# Designing a minibinder for a viral N-acetyltransferase domain

The target is an N-acetyltransferase domain-containing protein from a viral metagenome.

Target sequence: MNIGTPSTYTQSKLIGTNSPTELKEGSYWMNIKENNEIVASLYVNPYNNTAYIIRDVFVSEKYRNKGYGSQLISGILEHLKLKNRSIYLYVDPKNIGAMKLYKKFNFKLIKSEGIWGDKYKFIP

Starting binder: MKIEAYPIYDEKLKKWVVMTAFYDFEGDEVTVSKYFHGKNDDEEIAKLMAKELLEDILEDLKQQ

Predicted complex (target, then binder):
Amino acid sequence: MNIGTPSTYTQSKLIGTNSPTELKEGSYWMNIKENNEIVASLYVNPYNNTAYIIRDVFVSEKYRNKGYGSQLISGILEHLKLKNRSIYLYVDPKNIGAMKLYKKFNFKLIKSEGIWGDKYKFIP
Amino acid sequence: MKIEAYPIYDEKLKKWVVMTAFYDFEGDEVTVSKYFHGKNDDEEIAKLMAKELLEDILEDLKQQ
């Protein structure tokens, strides 16, 4: 599992979409690689001055159902626990697998039916 | 403290995105975030998404 420095450069090279902006503490990608291939990733933004938001959670199709989603979430939660801040995310409620993953890691639903999808919160 | 959220057309991505900006009342810092979502294909949807994101951020600050 690789946690890189904040960089829109990395995001632009890998998937062609990103949010290149940062709050004071910066934004970054966390990646998992196999054979020099990025097989899973997520993007972390400062959400406000007391919380982070996780976005663009992705596991490559051919590597799905092999625990990489759990590795991503476990890794970022462990990393961000040291900052002692809440973590938010949005997920399409039709994405049942992602919702199960987030609930497994104690994200709680705090708002549903929004235009960004369902909103979850992790309290460290 | 002042927080803004607004849509902007990203020429590089050829898509509407939502920007947030956070300002210290002392004016010492400007923090800007860009939010992309696959549904931001037109300006009116991006406006609604910006409004909701700002409302969410403000609501979450009240919970602290």
């Amino acid at each position: 599992m690789n946690i890189g420095t904040p960089s829109t450069y990395t995001q632009s090279k890998l998937i062609g979409t990103n949010s290149p902006t940062e709050l004071k503490e910066g934004s970054y990608w966390m990646n998992i690689k196999e054979n020099n291939e990025i097989v899973a990733s997520l993007y972390v933004n400062p959400y406000n001055n007391t919380a982070y938001i996780i976005r663009d959670v992705f596991v490559s199709e051919k590597y799905r159902n092999k625990g990489y989603g759990s590795q991503l979430i476990s890794g970022i939660l462990e990393h961000l626990k040291l900052k002692n801040r809440s973590i938010y995310l949005y997920v399409d409620p039709k994405n049942i697998g992602a919702m199960k993953l987030y609930k497994k890691f104690n994200f709680k639903l705090i708002k549903s039916e929004g235009i960004w999808g369902d909103k979850y919160k992790f309290i460290p | 403290m002042k927080i803004e959220a607004y849509p902007i057309y990203d020429e590089k991505l050829k898509k509407w995105v939502v920007m947030t900006a956070f300002y210290d009342f002392e004016g010492d810092e400007v923090t800007v975030s860009k939010y992309f979502h696959g549904k931001n294909d037109d300006e009116e949807i991006a406006k609604l998404m910006a409004k909701e994101l700002l409302e969410d951020i403000l609501e979450d600050l009240k919970q602290q």

Every structure and outcome here comes from computation, and none reflects a measured affinity.

## The binder's sheet and nearby helix

Problem: What does H37I, on the binder's third strand, do to the starting design?

Solution: Computed binding goes up, and the mutation is kept. His37 has no steady target contact, whereas Ile37 rests against target Trp116, a plausible nonpolar partner. The binder also shifts, forming backbone hydrogen bonds with target Glu22 and Lys24, which may share the credit.

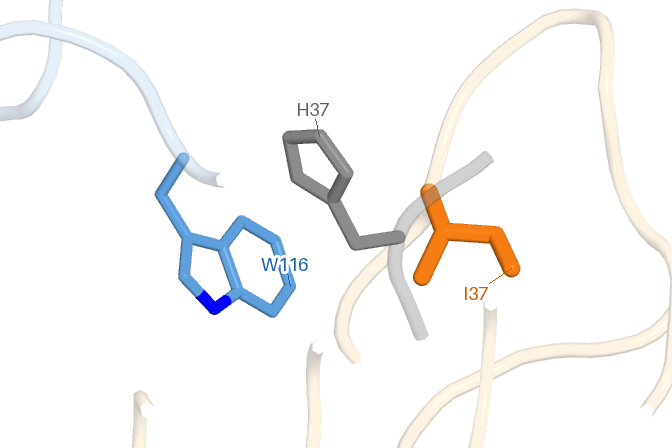
H37I beside target Trp116, with the old side chain gray, the new one orange and the target blue. Each close-up shows one of several predicted models, with close polar atoms joined by dashes; the text goes by what most predictions agree on, which may be fewer bonds.

Problem: How does E26D, on the second strand, compare with the best design so far?

Solution: Computed binding holds steady, and the mutation is dropped. Neither acid makes lasting contact with the target. A new salt bridge between binder Glu29 and target Lys24 brings no evident gain.

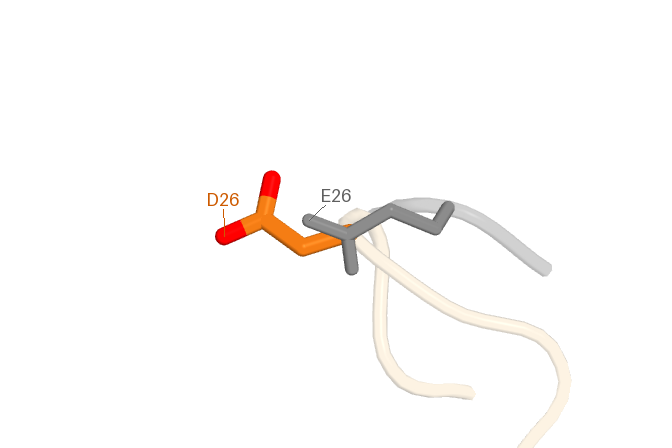
E26D, with no target residue near enough to draw.

Problem: What happens when V30I, on the third strand, accompanies L53F in the helix?

Solution: The pair is predicted to impair binding and is discarded. Binder Phe53 keeps leucine's contacts with target Tyr90 and Trp116 and adds Tyr47 and Ile53. However, the pose shifts, and Ile30 loses valine's contact with target Pro20 and its backbone hydrogen bonds to Glu22 and Lys24. Lost strand pairing may outweigh the added packing, but neither mutation is tested alone.

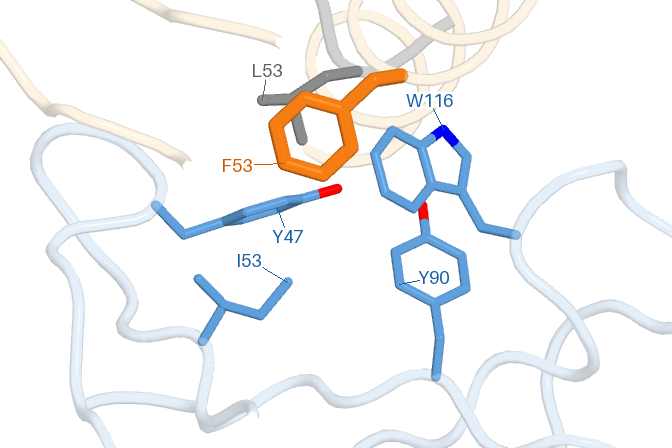
L53F among target Tyr47, Ile53, Tyr90 and Trp116.

Problem: What is the effect of I8K, on the first strand?

Solution: Predicted binding is about the same, so this step is not kept. Ile8 only grazes target Lys13, and Lys8 has no steady partner. Elsewhere, binder Phe22 meets target Tyr47, while binder Asp28 loses a backbone hydrogen bond.

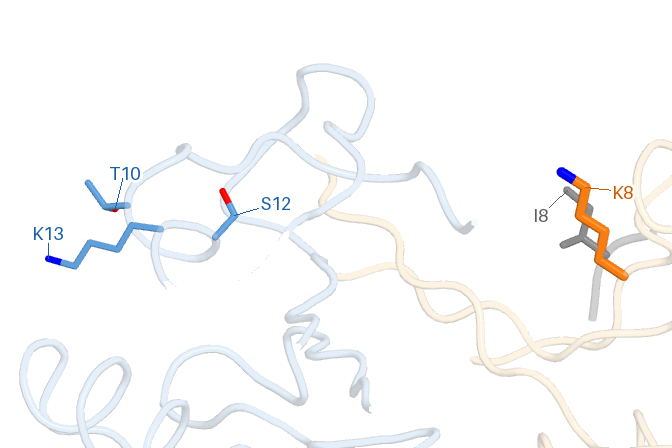
I8K near target Thr10, Ser12 and Lys13.

Problem: What if I8K comes with K34E, on the third strand?

Solution: Computed binding goes up, and both mutations carry forward. Lys8 still lacks a partner. As the pose shifts, position 34 trades a backbone hydrogen bond with target Asn45 for one with Arg55, and binder Ser33 settles against Asn45. Since I8K alone is neutral, K34E appears responsible, by itself or in combination. An acid may suit the neighborhood of positive Arg55, though no salt bridge appears.

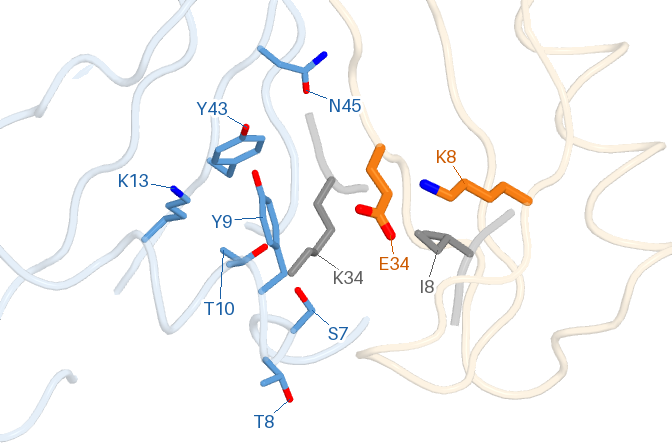
K34E and I8K, with target residues including Lys13, Tyr43 and Asn45.

## The helix face and surrounding strands

Problem: How does the helix respond to E52A?

Solution: Computed binding goes down, so Glu52 stays. It forms a salt bridge with target Lys111, lies along Gly114, Ile115 and Trp116, and hydrogen-bonds to the Ile115 backbone. Alanine merely brushes Ile115 and Trp116, suggesting that this site needs reach and a polar tip.

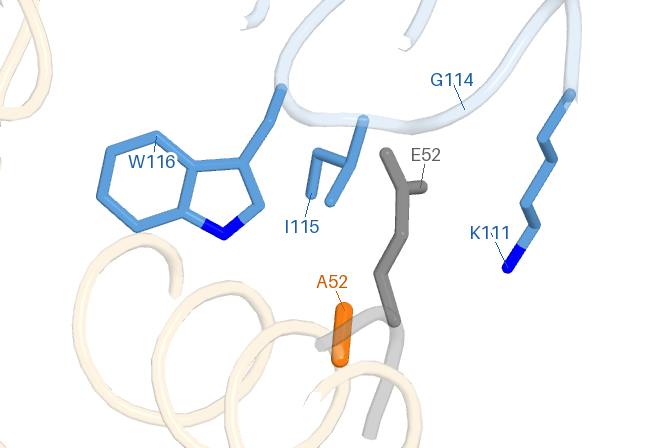
E52A beside target Lys111, Gly114, Ile115 and Trp116.

Problem: What follows from L13R, in a loop, together with D56T in the helix?

Solution: Computed binding drops sharply, and neither is kept. Arg13 loses leucine's contact with target Thr8. Asp56 hydrogen-bonds with target Tyr47 and Tyr90 and pairs with Lys111, whereas uncharged Thr56 makes only glancing contacts. Binder Glu52 also loses its Lys111 salt bridge as the pose shifts. Disruption of this polar network is a likely cause, although L13R may contribute.

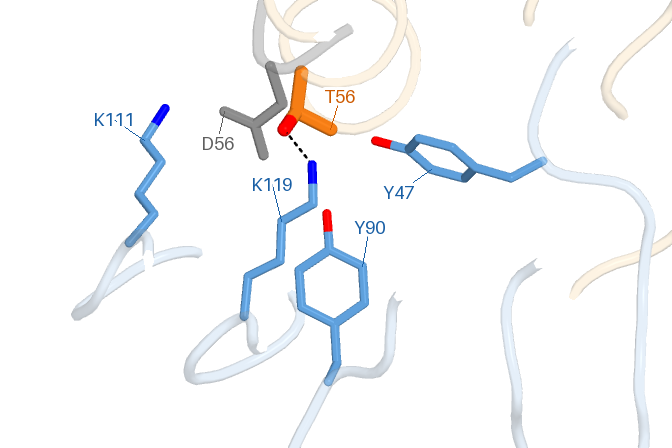
D56T with target Tyr47, Tyr90, Lys111 and Lys119.

Problem: What does D24E, on the second strand, change?

Solution: It is predicted to improve binding and joins the best design so far. Neither acid holds a target contact, so local chemistry does not explain the gain. In the shifted pose, binder Tyr35 meets target Pro46, and binder Phe36 lies against Arg55, taking over the backbone hydrogen bond from Glu34.

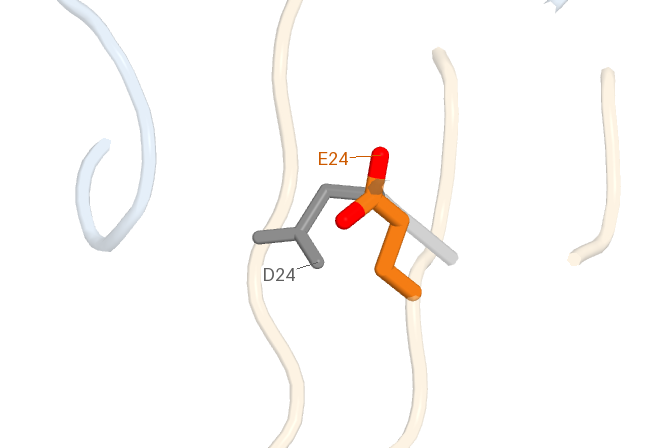
D24E, with the old binder laid onto the new pose and no target residue close enough to show.

Problem: How does E34F fare on the third strand?

Solution: Computed binding goes down, and Glu34 remains. The glutamate now only skims target Gln11 and Lys24, and phenylalanine finds no steady partner. These polar surroundings may favor an acid over a greasy ring, but such faint contacts explain little.

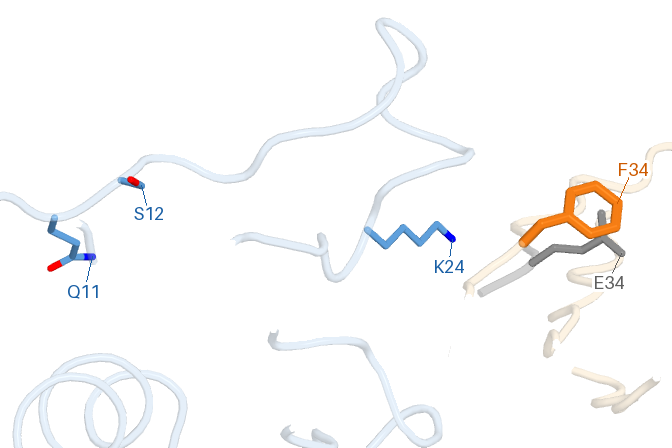
E34F near target Gln11, Ser12 and Lys24.

Problem: What comes of Y6S, on the first strand?

Solution: Predicted binding hardly moves, and Tyr6 stays. Neither side chain engages the target, so removing the ring costs no contact.

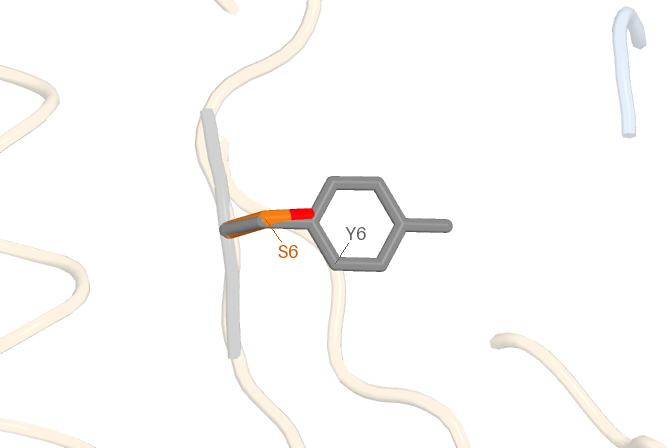
Y6S, with the old binder overlaid on the new pose and no target residue within drawing range.

Problem: What does S33T do on the third strand?

Solution: Computed binding is essentially unchanged, and Ser33 stays. A faint contact with target Lys24 gives way to one with Leu23, so the extra methyl group seems to find little to hold.

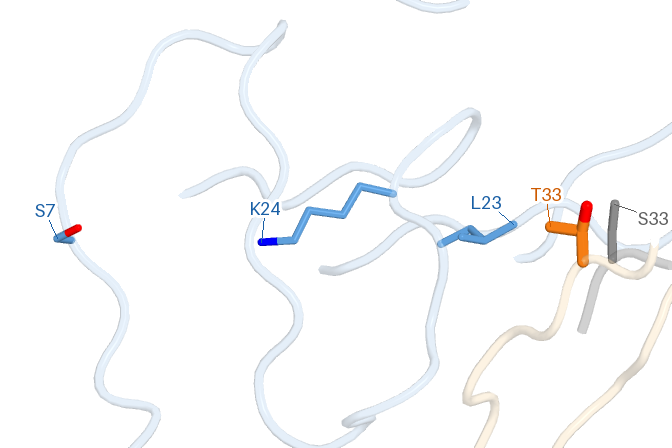
S33T near target Ser7, Leu23 and Lys24.

## Positions facing target Trp116 and residues 45–50

Problem: What results from combining L53M and I57K in the helix?

Solution: The pair is predicted to impair binding severely and is dropped. Met53 keeps leucine's contact with target Trp116 and adds Tyr90. Lys57, like isoleucine, lies against target Tyr47 and hydrogen-bonds with it. Yet the pose shifts, separating binder Ile37 from target Asn45 and breaking binder Asp56's backbone hydrogen bond to Tyr47. Flexible side chains or the added charge may fit poorly, but the mutations' effects cannot be separated.

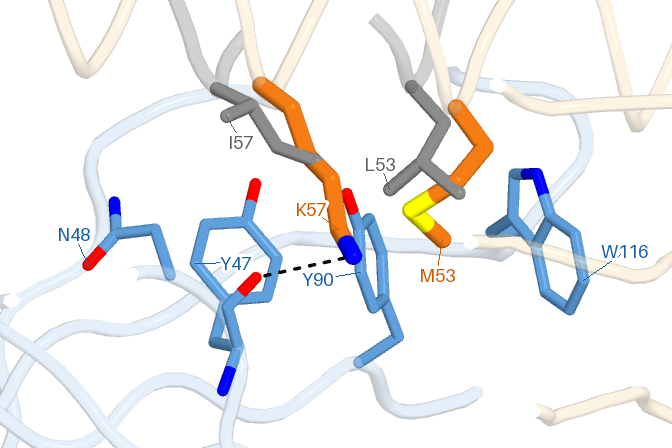
L53M and I57K with target Tyr47, Asn48, Tyr90 and Trp116.

Problem: What is the outcome of L61I, near the helix's end?

Solution: Computed binding stays level, and Leu61 is retained. Both isomers rest against target Asn48, so branching seems unimportant here.

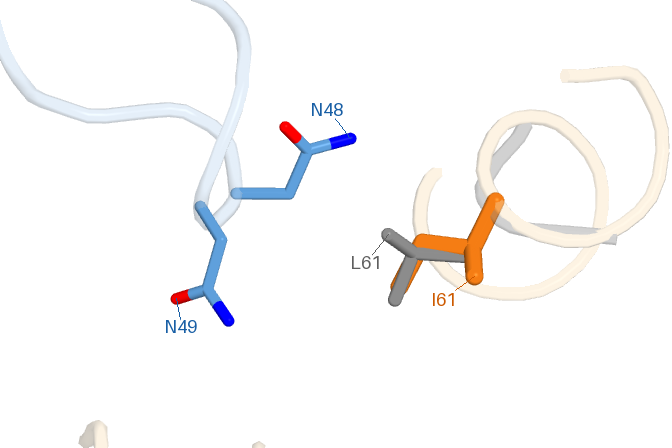
L61I beside target Asn48 and Asn49.

Problem: What does I37D do on the third strand?

Solution: Computed binding goes down steeply, so Ile37 stays. Isoleucine now nestles against target Asn45, Ile53 and Trp116, while aspartate only grazes Arg55 and Trp116. Binder Glu52 also loses its hydrogen bond to the Trp116 backbone. Together with H37I, this suggests a site that prefers nonpolar side chains.

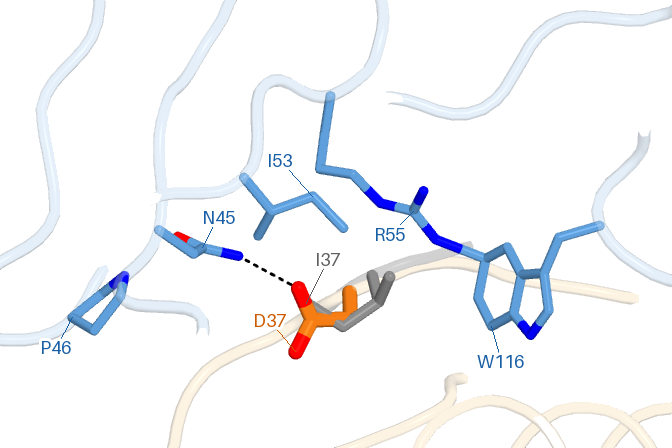
I37D among target Asn45, Pro46, Ile53, Arg55 and Trp116.

Problem: How does L48V, in the helix, compare?

Solution: Predicted binding is much the same, and Leu48 remains. The smaller valine still reaches target Ile115. Binder Glu52 loses its Trp116 contacts here without evident cost, so that loss alone probably does not explain the previous step.

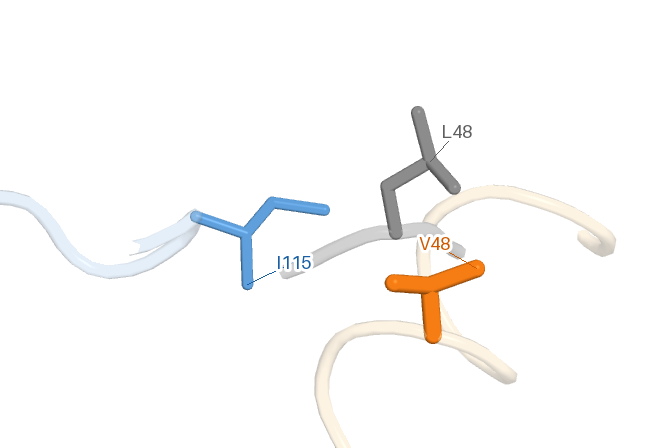
L48V next to target Ile115.

Problem: What happens with K8L and F22E, on the first and second strands?

Solution: Together they are predicted to impair binding and are not kept. Leu8 removes a positive charge near target Lys13 and just brushes Met1. Binder Phe22 covers target Pro46, Tyr47 and Asn48, whereas Glu22 makes only light contact with Tyr47, Asn48 and Asn49. Lost aromatic packing is a plausible cause, though this step does not isolate it.

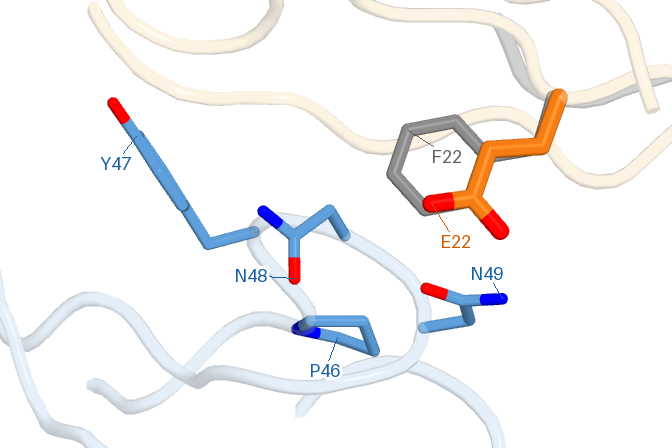
F22E beside target Pro46, Tyr47, Asn48 and Asn49.

Problem: What does Q64N do at the binder's C-terminus?

Solution: Computed binding shows no real change, and Gln64 stays. Either amide hydrogen-bonds to target Thr50, so the shorter one appears sufficient.

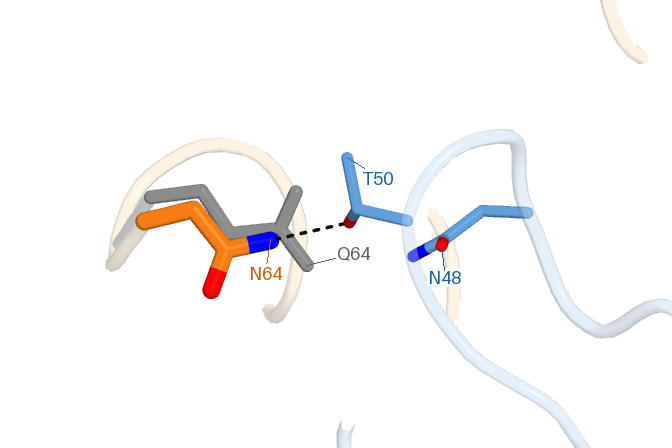
Q64N near target Asn48 and Thr50.

## What the target wants from a binder

The best design overall carries I8K, D24E, K34E and H37I, and its predicted binding is far better than that of the start.

Final binder: MKIEAYPKYDEKLKKWVVMTAFYEFEGDEVTVSEYFIGKNDDEEIAKLMAKELLEDILEDLKQQ

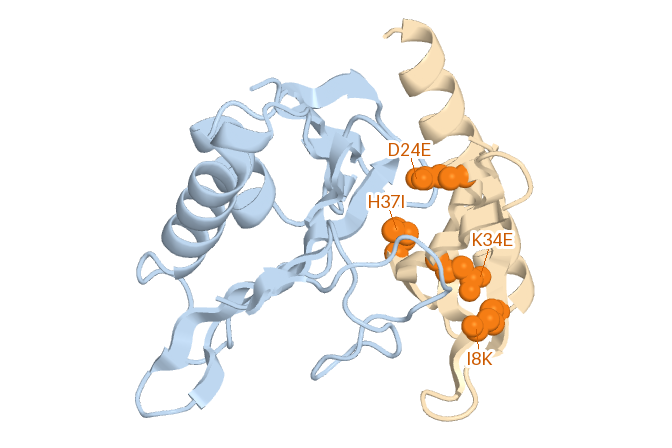
The final complex, with the target pale blue, the binder pale orange and the mutated side chains as orange spheres.

The predictions favor nonpolar side chains around target Trp116 and Ile115. Binder Ile37 has the clearest support, and Val18, Met49 and Leu53 also meet Trp116, while leucine or valine serves at position 48. Along target residues 45–48, the modelled interface uses aromatic Phe22 and Tyr35 and aliphatic Ile57 and Leu61.

The predictions also favor acids on the helix. Binder Glu52 reaches the target's 114–116 loop, Asp56 pairs with target Lys111 and hydrogen-bonds to Tyr90, and Asp60, never mutated here, engages target Tyr47 and Lys119. Glutamate is preferred at binder positions 24 and 34, for reasons the contacts leave unclear. Positions 6, 26, 33, 61 and 64 tolerate the substitutions tried.

The changes to avoid are aspartate at 37, alanine at 52 and phenylalanine at 34. V30I with L53F, L13R with D56T, L53M with I57K, and K8L with F22E also lower computed binding, but each of those warnings applies to the pair.